Side-chain substitutions in a nanobody against a GCN5-related N-acetyltransferase

The target is a GCN5-related N-acetyltransferase from Actinomycetes: MTREEVYTRYRQLVDDELPRRAREGRWVVTADHCFGRILLDHAVGGRWYDVLDRRRSPASAQLDDDQLAAAVALAERVLAEGDPLLRELDAQSLAWRGQPPKRSPPGRPAR

The starting nanobody, numbered sequentially along its chain: AVQLQASGGGFVQPGGSLRLSCAASGFTSNIKQMGWFRQAPGKEREFVSAINWRNGVTYYADSVKGRFTISRDNSKNTVYLQMNSLRAEDTATYYCAAQAIVYSGGVYVEYYWGQGTQVTVSS

Backbone model:
Amino acid sequence: MTREEVYTRYRQLVDDELPRRAREGRWVVTADHCFGRILLDHAVGGRWYDVLDRRRSPASAQLDDDQLAAAVALAERVLAEGDPLLRELDAQSLAWRGQPPKRSPPGRPAR
Amino acid sequence: AVQLQASGGGFVQPGGSLRLSCAASGFTSNIKQMGWFRQAPGKEREFVSAINWRNGVTYYADSVKGRFTISRDNSKNTVYLQMNSLRAEDTATYYCAAQAIVYSGGVYVEYYWGQGTQVTVSS
């Protein structure tokens, strides 16, 4: 797949598919910006504000090809595995920000 | 795969210091982050600290800020945790962890864990 095709898939997942599935399933987060935060953080290995230029929109366009492909693959895993995986990823994203997990104990990072 | 070997645990009095080390081997060229978690008996594992492998930015749990310092040596694929001003509540098994991008029929983020090393803070 070309980078453009991969990026289109990323936007579909973050902007539409994940929020819709999360609302239907009442997952730990449901907003597109929350999915953006989680996927960007895991793609760059930390708070994305520390790696990407927050002043240049959109941050997702700043991922290199491997980071972008990995973000898409992670998003697809979230669609397949659902809230248990999402809770683990969200808890780690929040931990990098010095914040507690939402309502549930933090999970271990996924394999 | 990435293999992680942690060391440096031990017994120390409150107020003391320990330094943990964790060396990565295997397919290490795509490590994005290394860090530490801990788990005390009867408690859930919790995040302690992490360092981004490219830019060196560090992260700390609030409970350890100002007392623990994470650092790295990229040439040895090793991360260190300097633990100062240790308290009884720091008693736990400490686990080294790594996050890497791997290539196996696609491009994925994978997480790897070392065996734990025991830290005991007691009078």

All structures and outcomes here are computed rather than measured, with each effect judged by comparing predicted interfaces.

Trial 1. Isoleucine goes in place of Val57, a binder residue in CDR2 that rests against the target's Asp50. Scoring of the predicted complex places it below the running best, which is the starting design. Ile57 meets the same aspartate and nothing new, so its extra carbon probably adds bulk without adding useful contact.

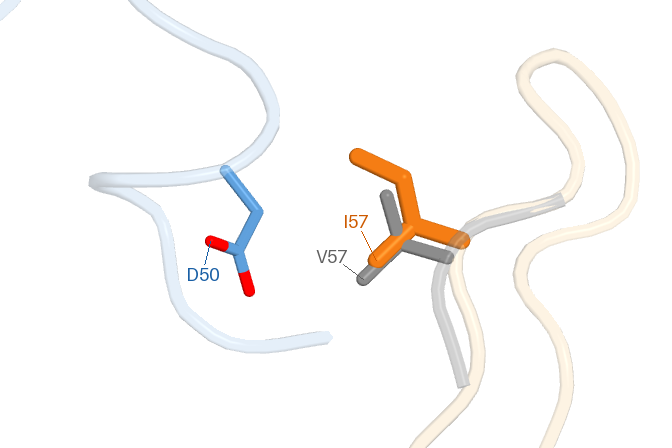
Isoleucine in place of Val57 beside target Asp50, with the old side chain gray, the new one orange and the target blue. The close-ups each come from a single predicted structure, whose polar contacts are dashed; the text goes by what most predictions agree on, which may be fewer bonds.

Trial 2. Tyrosine goes in place of Ala50, a framework residue that only grazes the target's Trp96. Predicted engagement of the target wanes sharply. The variant has no reliable modelled placement, so its contacts are unknown, though a large ring may simply not fit where a methyl group sat.

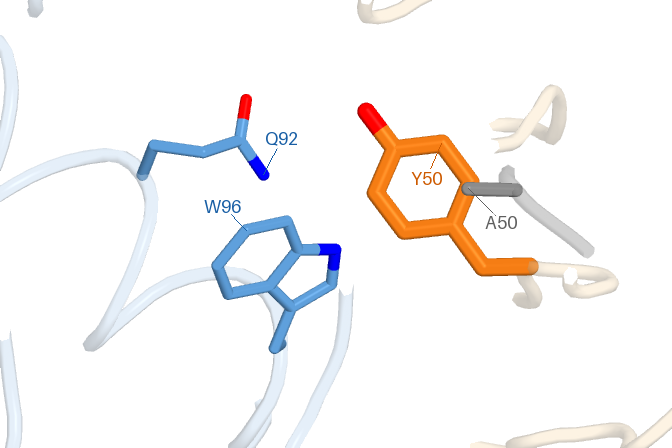
Tyrosine in place of Ala50, with target Gln92 and Trp96.

Trial 3. Leucine goes in place of Tyr108 in CDR3, whose ring lies against Ala73 on a target helix. If it is introduced, binding is predicted to weaken greatly. Leu108 hardly reaches the alanine, and a new hydrogen bond from binder Gln99 to target His42 does not compensate. A broad ring likely covers this small helix residue better than a branched chain can.

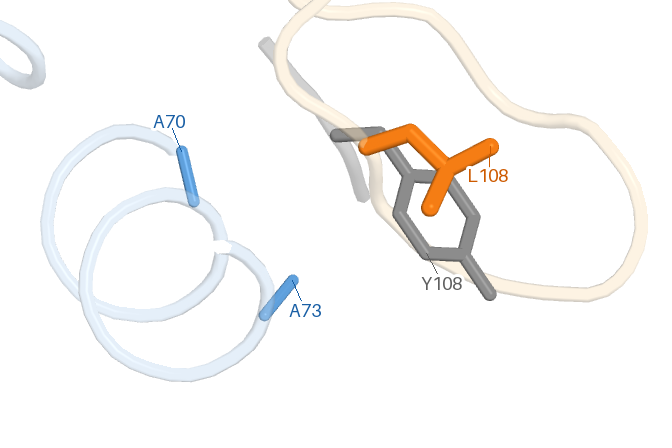
Leucine in place of Tyr108, with target Ala70 and Ala73.

Trial 4. Lysine goes in place of Val107, a CDR3 residue nestled against the target's Asp66 and Ala69. Once this is done, the binder is expected to grip far more loosely than the running best. No dependable bound structure emerges. Lysine could in principle pair with the aspartate, but the spot seems to suit a compact nonpolar group better than a long, charged one.

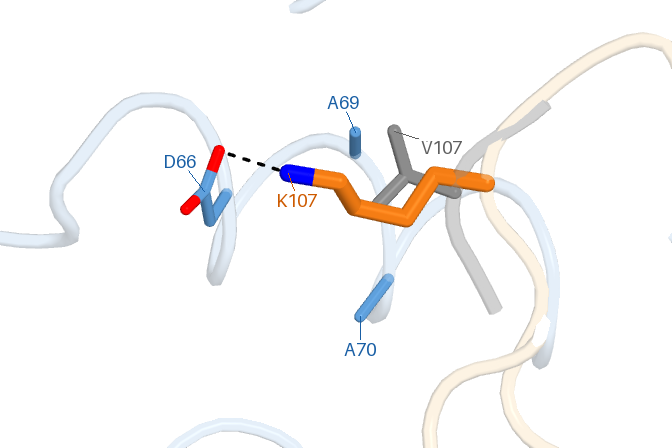
Lysine in place of Val107, with target Asp66, Ala69 and Ala70.

Trial 5. Phenylalanine goes in place of Tyr59 in CDR2. The tyrosine sits against the target's Gly46, Arg47 and Trp96, and hydrogen bonds to Asp50 and the Arg47 backbone. The prediction ranks this variant far below the running best, and leaves its position on the target uncertain. Only the hydroxyl has been removed, which suggests that a ring here depends on that polar anchor.

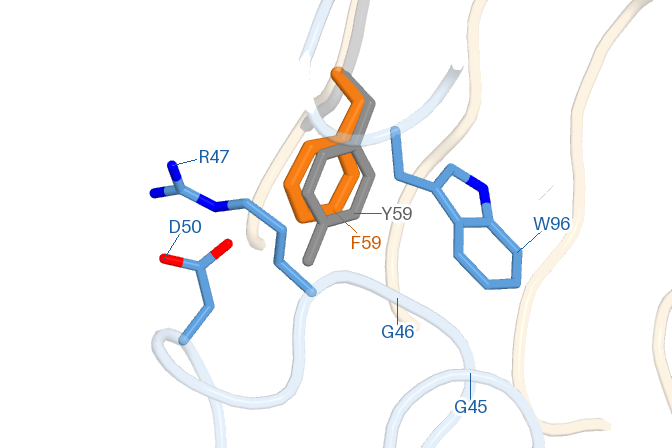
Phenylalanine in place of Tyr59, overlaid on the earlier design's pose, with target Gly46, Arg47, Asp50 and Trp96.

Trial 6. Tyrosine goes in place of Asn52, a CDR2 residue that hydrogen bonds to the target backbone at Val44 and Gly45. Modelled engagement falls steeply, and no convincing docked arrangement is found. A short amide is well suited to pairing with backbone at close range, whereas tyrosine probably overshoots those partners and crowds the loop.

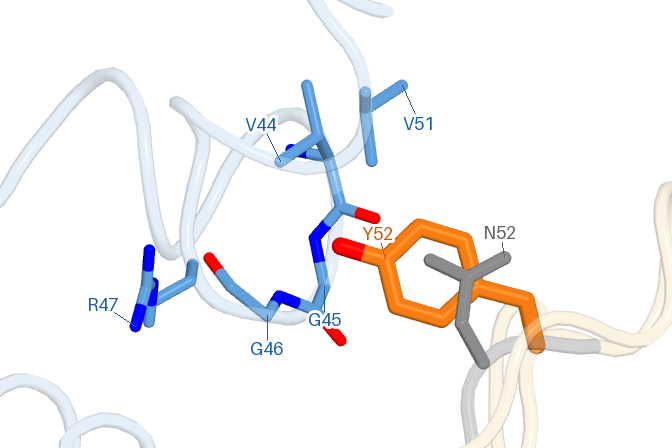
Tyrosine in place of Asn52, with target Val44, Gly45, Gly46, Arg47 and Val51.

Trial 7. Valine goes in place of Ile101 in CDR3, which leans on the target's Gln67. With this substitution, binding is predicted to become much weaker. Val101 keeps no steady contact. Binder Val109 picks up target Ala70, but two hydrogen bonds disappear: binder Gln33 to target Trp96, and binder Asn55 to the backbone of target Asp50. Losing one carbon may let the whole nanobody shift.

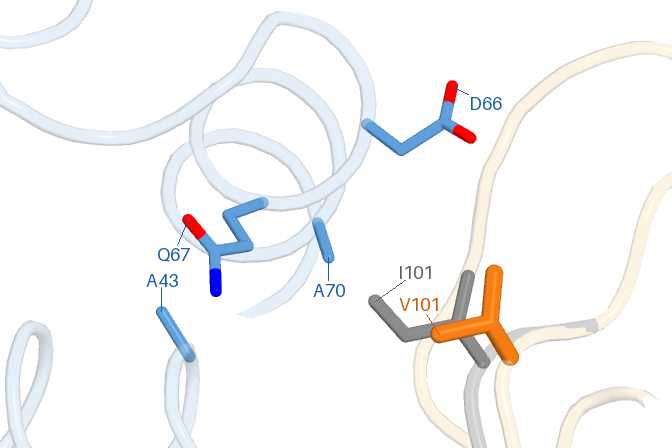
Valine in place of Ile101, with target Ala43, Asp66, Gln67 and Ala70.

Trial 8. Glycine goes in place of Tyr103, a CDR3 residue that both presses against and hydrogen bonds to the target's Asp66. After this substitution, the expected grip is far looser than that of the running best. The complex cannot be modelled with confidence. Glycine removes ring and hydroxyl together and may also make the loop floppier, so several causes are plausible.

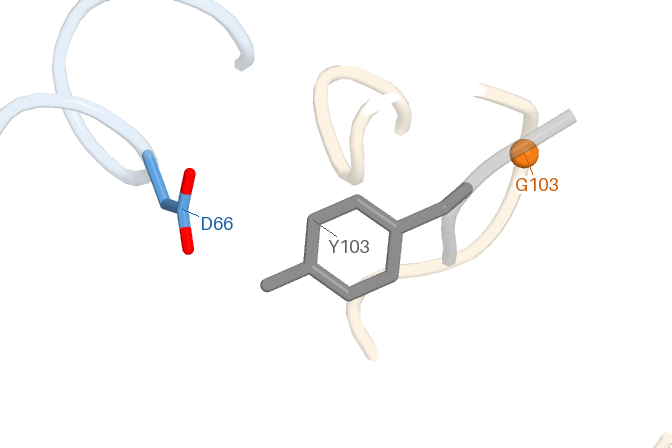
Glycine in place of Tyr103, overlaid on the earlier design's pose, with target Asp66.

Trial 9. Glutamine goes in place of Tyr111 in CDR3, a hydrogen bond partner of the target's His42. Computed scoring puts the variant far below the running best, without a trustworthy binding position. Glutamine can also form hydrogen bonds, so what is missing may be tyrosine's reach, or the support its ring gives to CDR3.

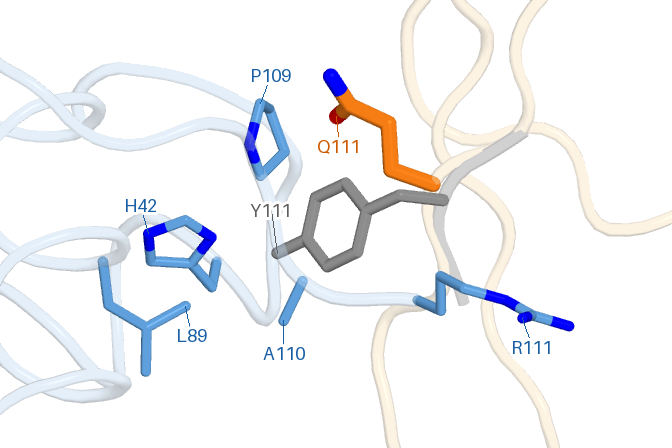
Glutamine in place of Tyr111, overlaid on the earlier design's pose, with target residues including His42 and Leu89.

Trial 10. Valine goes in place of Gln33 in CDR1. The glutamine touches the target's Gly45 and Trp96 and hydrogen bonds to both, reaching the glycine through its backbone. Engagement by this variant is predicted to drop heavily. Its placement is unresolved, but valine is shorter and has no polar tip, so it presumably cannot bridge those two residues.

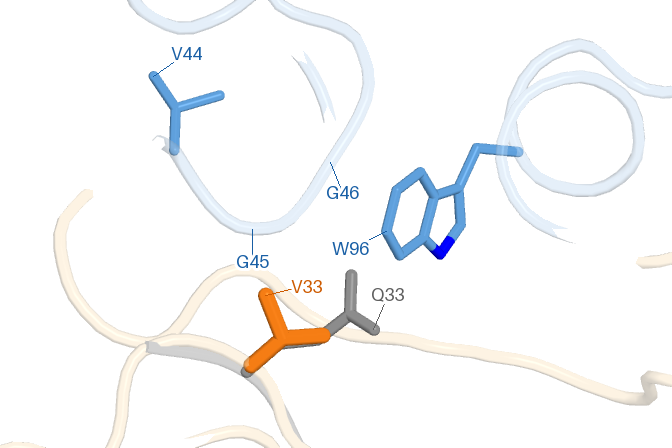
Valine in place of Gln33, overlaid on the earlier design's pose, with target Val44, Gly45, Gly46 and Trp96.

Trial 11. Isoleucine goes in place of Val109, a CDR3 residue that just brushes the target's His42 and Ala70. If it is introduced, binding is predicted to improve, and this variant becomes the running best. Ile109 sits snugly against both residues and also reaches target Leu74. The added carbon apparently fills a gap between helix side chains. The same substitution at binder position 57 found no new partner, which may explain the difference.

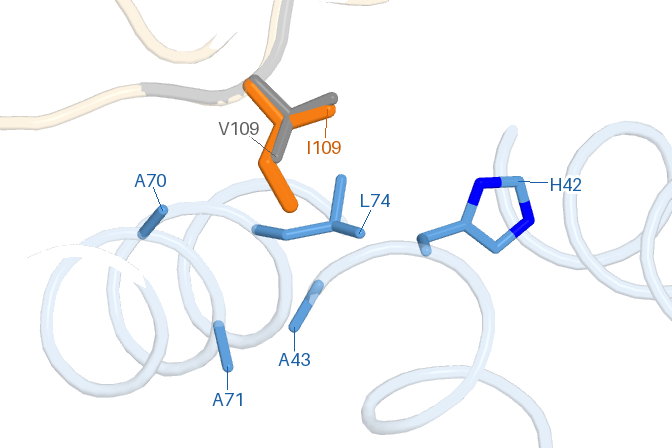
Isoleucine in place of Val109, with target His42, Ala43, Ala70, Ala71 and Leu74.

Trial 12. With Ile109 carried forward, threonine goes in place of Tyr59, the binder's link to target Gly46, Arg47, Asp50 and Trp96. Once it is in, the binder is expected to hold on far more loosely than the running best. No reliable complex is obtained. Threonine has a hydroxyl, but probably holds it too near the backbone to reach tyrosine's partners, and it offers much less packing surface.

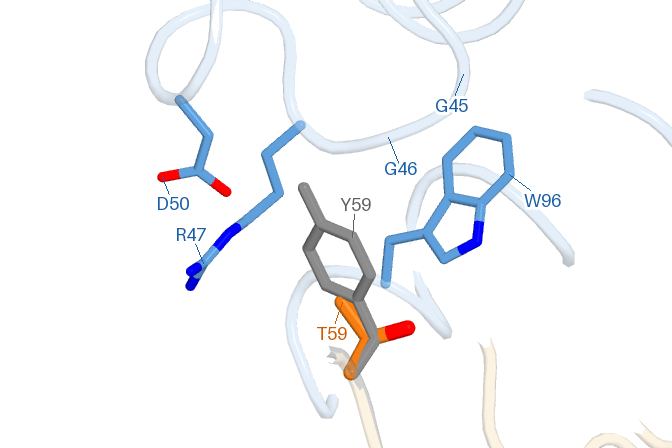
Threonine in place of Tyr59, overlaid on the earlier design's pose, with target Gly46, Arg47, Asp50 and Trp96.

Trial 13. Valine goes in place of Asn55 in CDR2, which hydrogen bonds to the backbone of the target's Asp50. Scoring of the modelled complex places it above the running best, so Val55 is kept alongside Ile109. Valine gives up that bond and only skims target Asp50 and Val51, but the neighbouring binder residue Arg54 gains a hydrogen bond to the Val51 backbone. The benefit may be indirect, with the branched side chain settling CDR2 into a more useful shape.

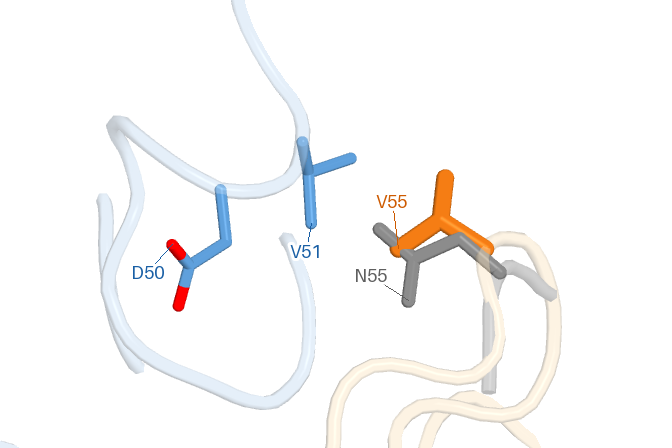
Valine in place of Asn55, with target Asp50 and Val51.

Trial 14. Arginine goes in place of Tyr59, which lies against target Gly46, Arg47 and Trp96 and bonds to Asp50. Computed engagement wanes greatly. Arg59 forms a salt bridge with target Asp50, touches Arg47 and Arg97, and bonds to the Arg97 backbone, but its positive charge sits close to that of Arg47. The binder's framework gains contact with target Trp96 and Gly98. Meanwhile binder Gln33 and Arg54 lose their bonds to the target backbone, and Ile101 leaves target Asp66. Charge repulsion and a shifted fit likely outweigh the gains.

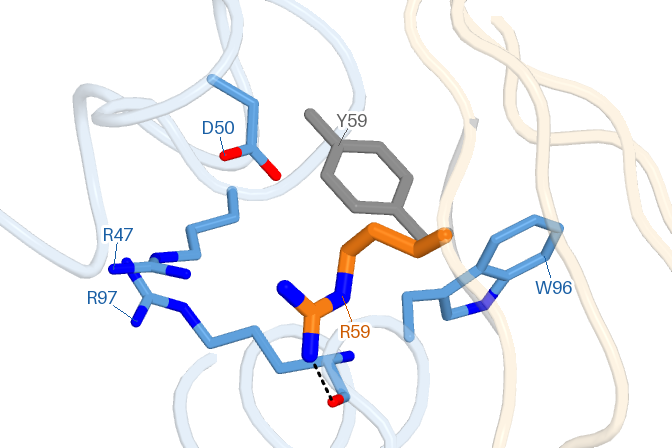
Arginine in place of Tyr59, with the old binder overlaid on the new pose beside target Arg47, Asp50, Trp96 and Arg97.

Trial 15. Phenylalanine goes in place of Ala50, the framework residue at the edge of the target's Trp96. If this ring is introduced, predicted binding weakens severely. Phe50 makes no more than glancing contact with the tryptophan, and binder Gln33 loses its bond to the backbone of target Gly45. Taken with the tyrosine in trial 2, this suggests that a ring here disturbs its neighbours instead of stacking usefully.

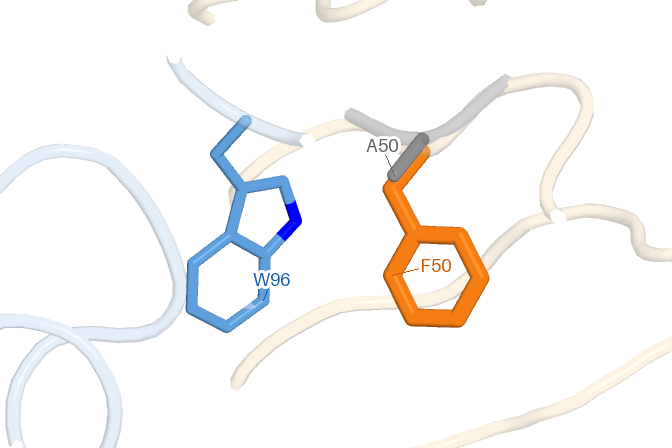
Phenylalanine in place of Ala50, with target Trp96.

Trial 16. Leucine goes in place of Tyr59, which spans target Gly46, Arg47, Asp50 and Trp96. With it, the binder is expected to grip more loosely than the running best, though the setback is smaller than for the other replacements here. Leu59 stays against Arg47 and Trp96 but loses Gly46 and the hydrogen bonds. Phenylalanine also lacks a hydroxyl, so leucine may adapt better to packing alone, although the two are tested in different backgrounds. Binder Val55 also settles against target Val51, which may soften the loss.

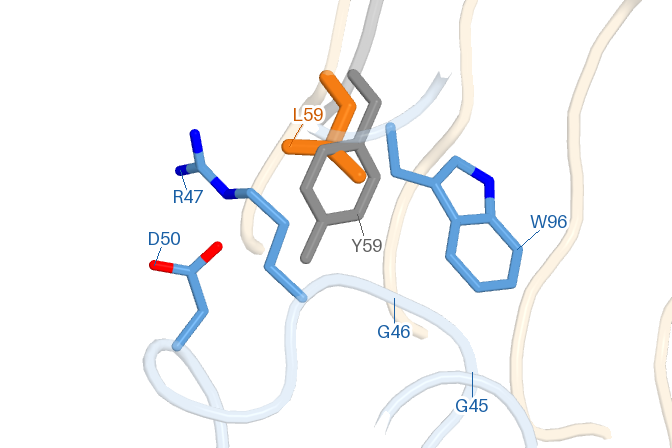
Leucine in place of Tyr59, with target Gly45, Gly46, Arg47, Asp50 and Trp96.

Trial 17. Tyrosine goes in place of Asn52 again, now in the binder carrying Val55 and Ile109, where the asparagine still bonds to the backbone of target Val44 and Gly45. The prediction places this variant far below the running best. As in trial 6, there is no credible docking, so the two retained substitutions do not seem to relax the need for a small polar residue here.

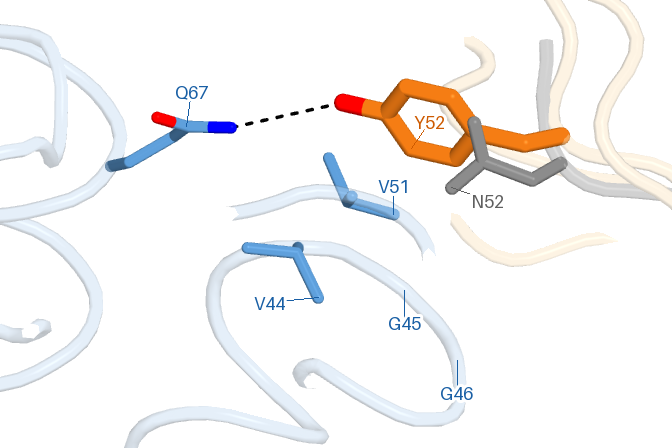
Tyrosine in place of Asn52, with target Val44, Gly45, Gly46, Val51 and Gln67.

Trial 18. Glycine goes in place of Val55, which lightly touches the target's Asp50 and Val51. Predicted engagement declines. Gly55 has no lasting contact, and binder Arg54 loses its bond to the backbone of target Val51. That bond appears with valine but with neither asparagine nor glycine, supporting the idea that valine helps by shaping the loop.

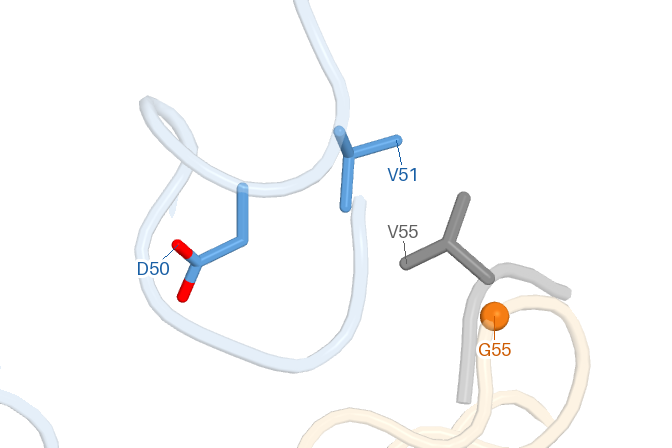
Glycine in place of Val55, with target Asp50 and Val51.

Trial 19. Tryptophan goes in place of Tyr108, the CDR3 ring covering the target's Ala73. If it is introduced, binding is predicted to stay about the same, and the running best keeps its tyrosine. Trp108 covers the same alanine. Set beside leucine's result, this suggests that an aromatic face matters here and that a larger one adds little.

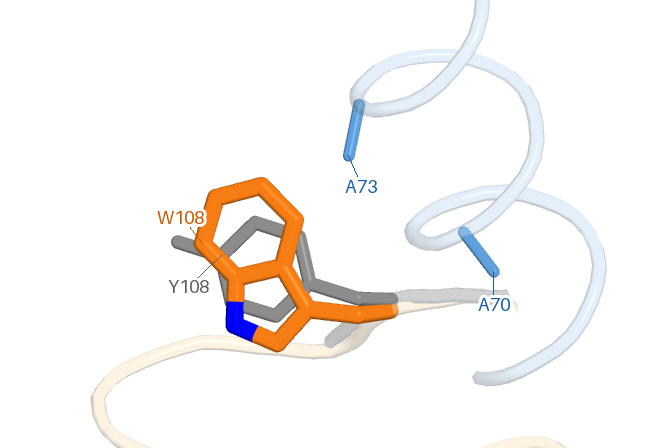
Tryptophan in place of Tyr108, with target Ala70 and Ala73.

The best design overall has valine in place of Asn55 and isoleucine in place of Val109. It ranks far above the starting nanobody in the predictions, and its interface is modelled with confidence.

Its sequence is: AVQLQASGGGFVQPGGSLRLSCAASGFTSNIKQMGWFRQAPGKEREFVSAINWRVGVTYYADSVKGRFTISRDNSKNTVYLQMNSLRAEDTATYYCAAQAIVYSGGVYIEYYWGQGTQVTVSS

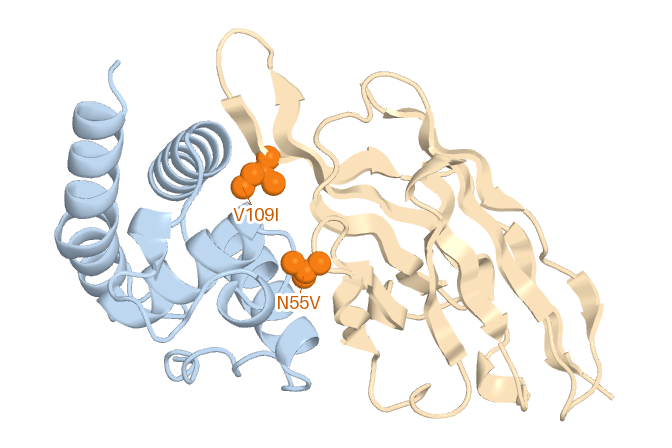
The whole final complex, with the target pale blue, the binder pale orange, and binder Val55 and Ile109 as orange spheres.

The predictions favor a binder that covers two patches on this target. The first comprises the target's Val44 to Val51 stretch and Trp96, and calls for accurately placed polar groups, many of them directed at backbone. On the binder, that means glutamine at 33, asparagine at 52 and tyrosine at 59, where ring and hydroxyl both appear to count. Binder Phe47 adds packing against target Ala95 and Trp96, though it is never varied. Valine is preferred at 57 and also at 55, where it seems to help Arg54 reach the target backbone.

The second patch is the target's alanine-rich helix face from Asp66 to Leu74, together with His42. Here the predictions favor closely fitting nonpolar side chains on CDR3: isoleucine at 101 and 109, valine at 107, and tyrosine or tryptophan at 108. They also favor tyrosine at 103 to meet target Asp66, and tyrosine over glutamine at 111, even though its bond to His42 is not among the final design's contacts.

The predictions argue against aromatic rings at binder positions 50 and 52, isoleucine at 57, positive charge at 59 or 107, glycine at 55 or 103, and smaller side chains at 33, 59, 101 or 108. Added size is favored only at 109, where it brings a side chain into closer contact with the target.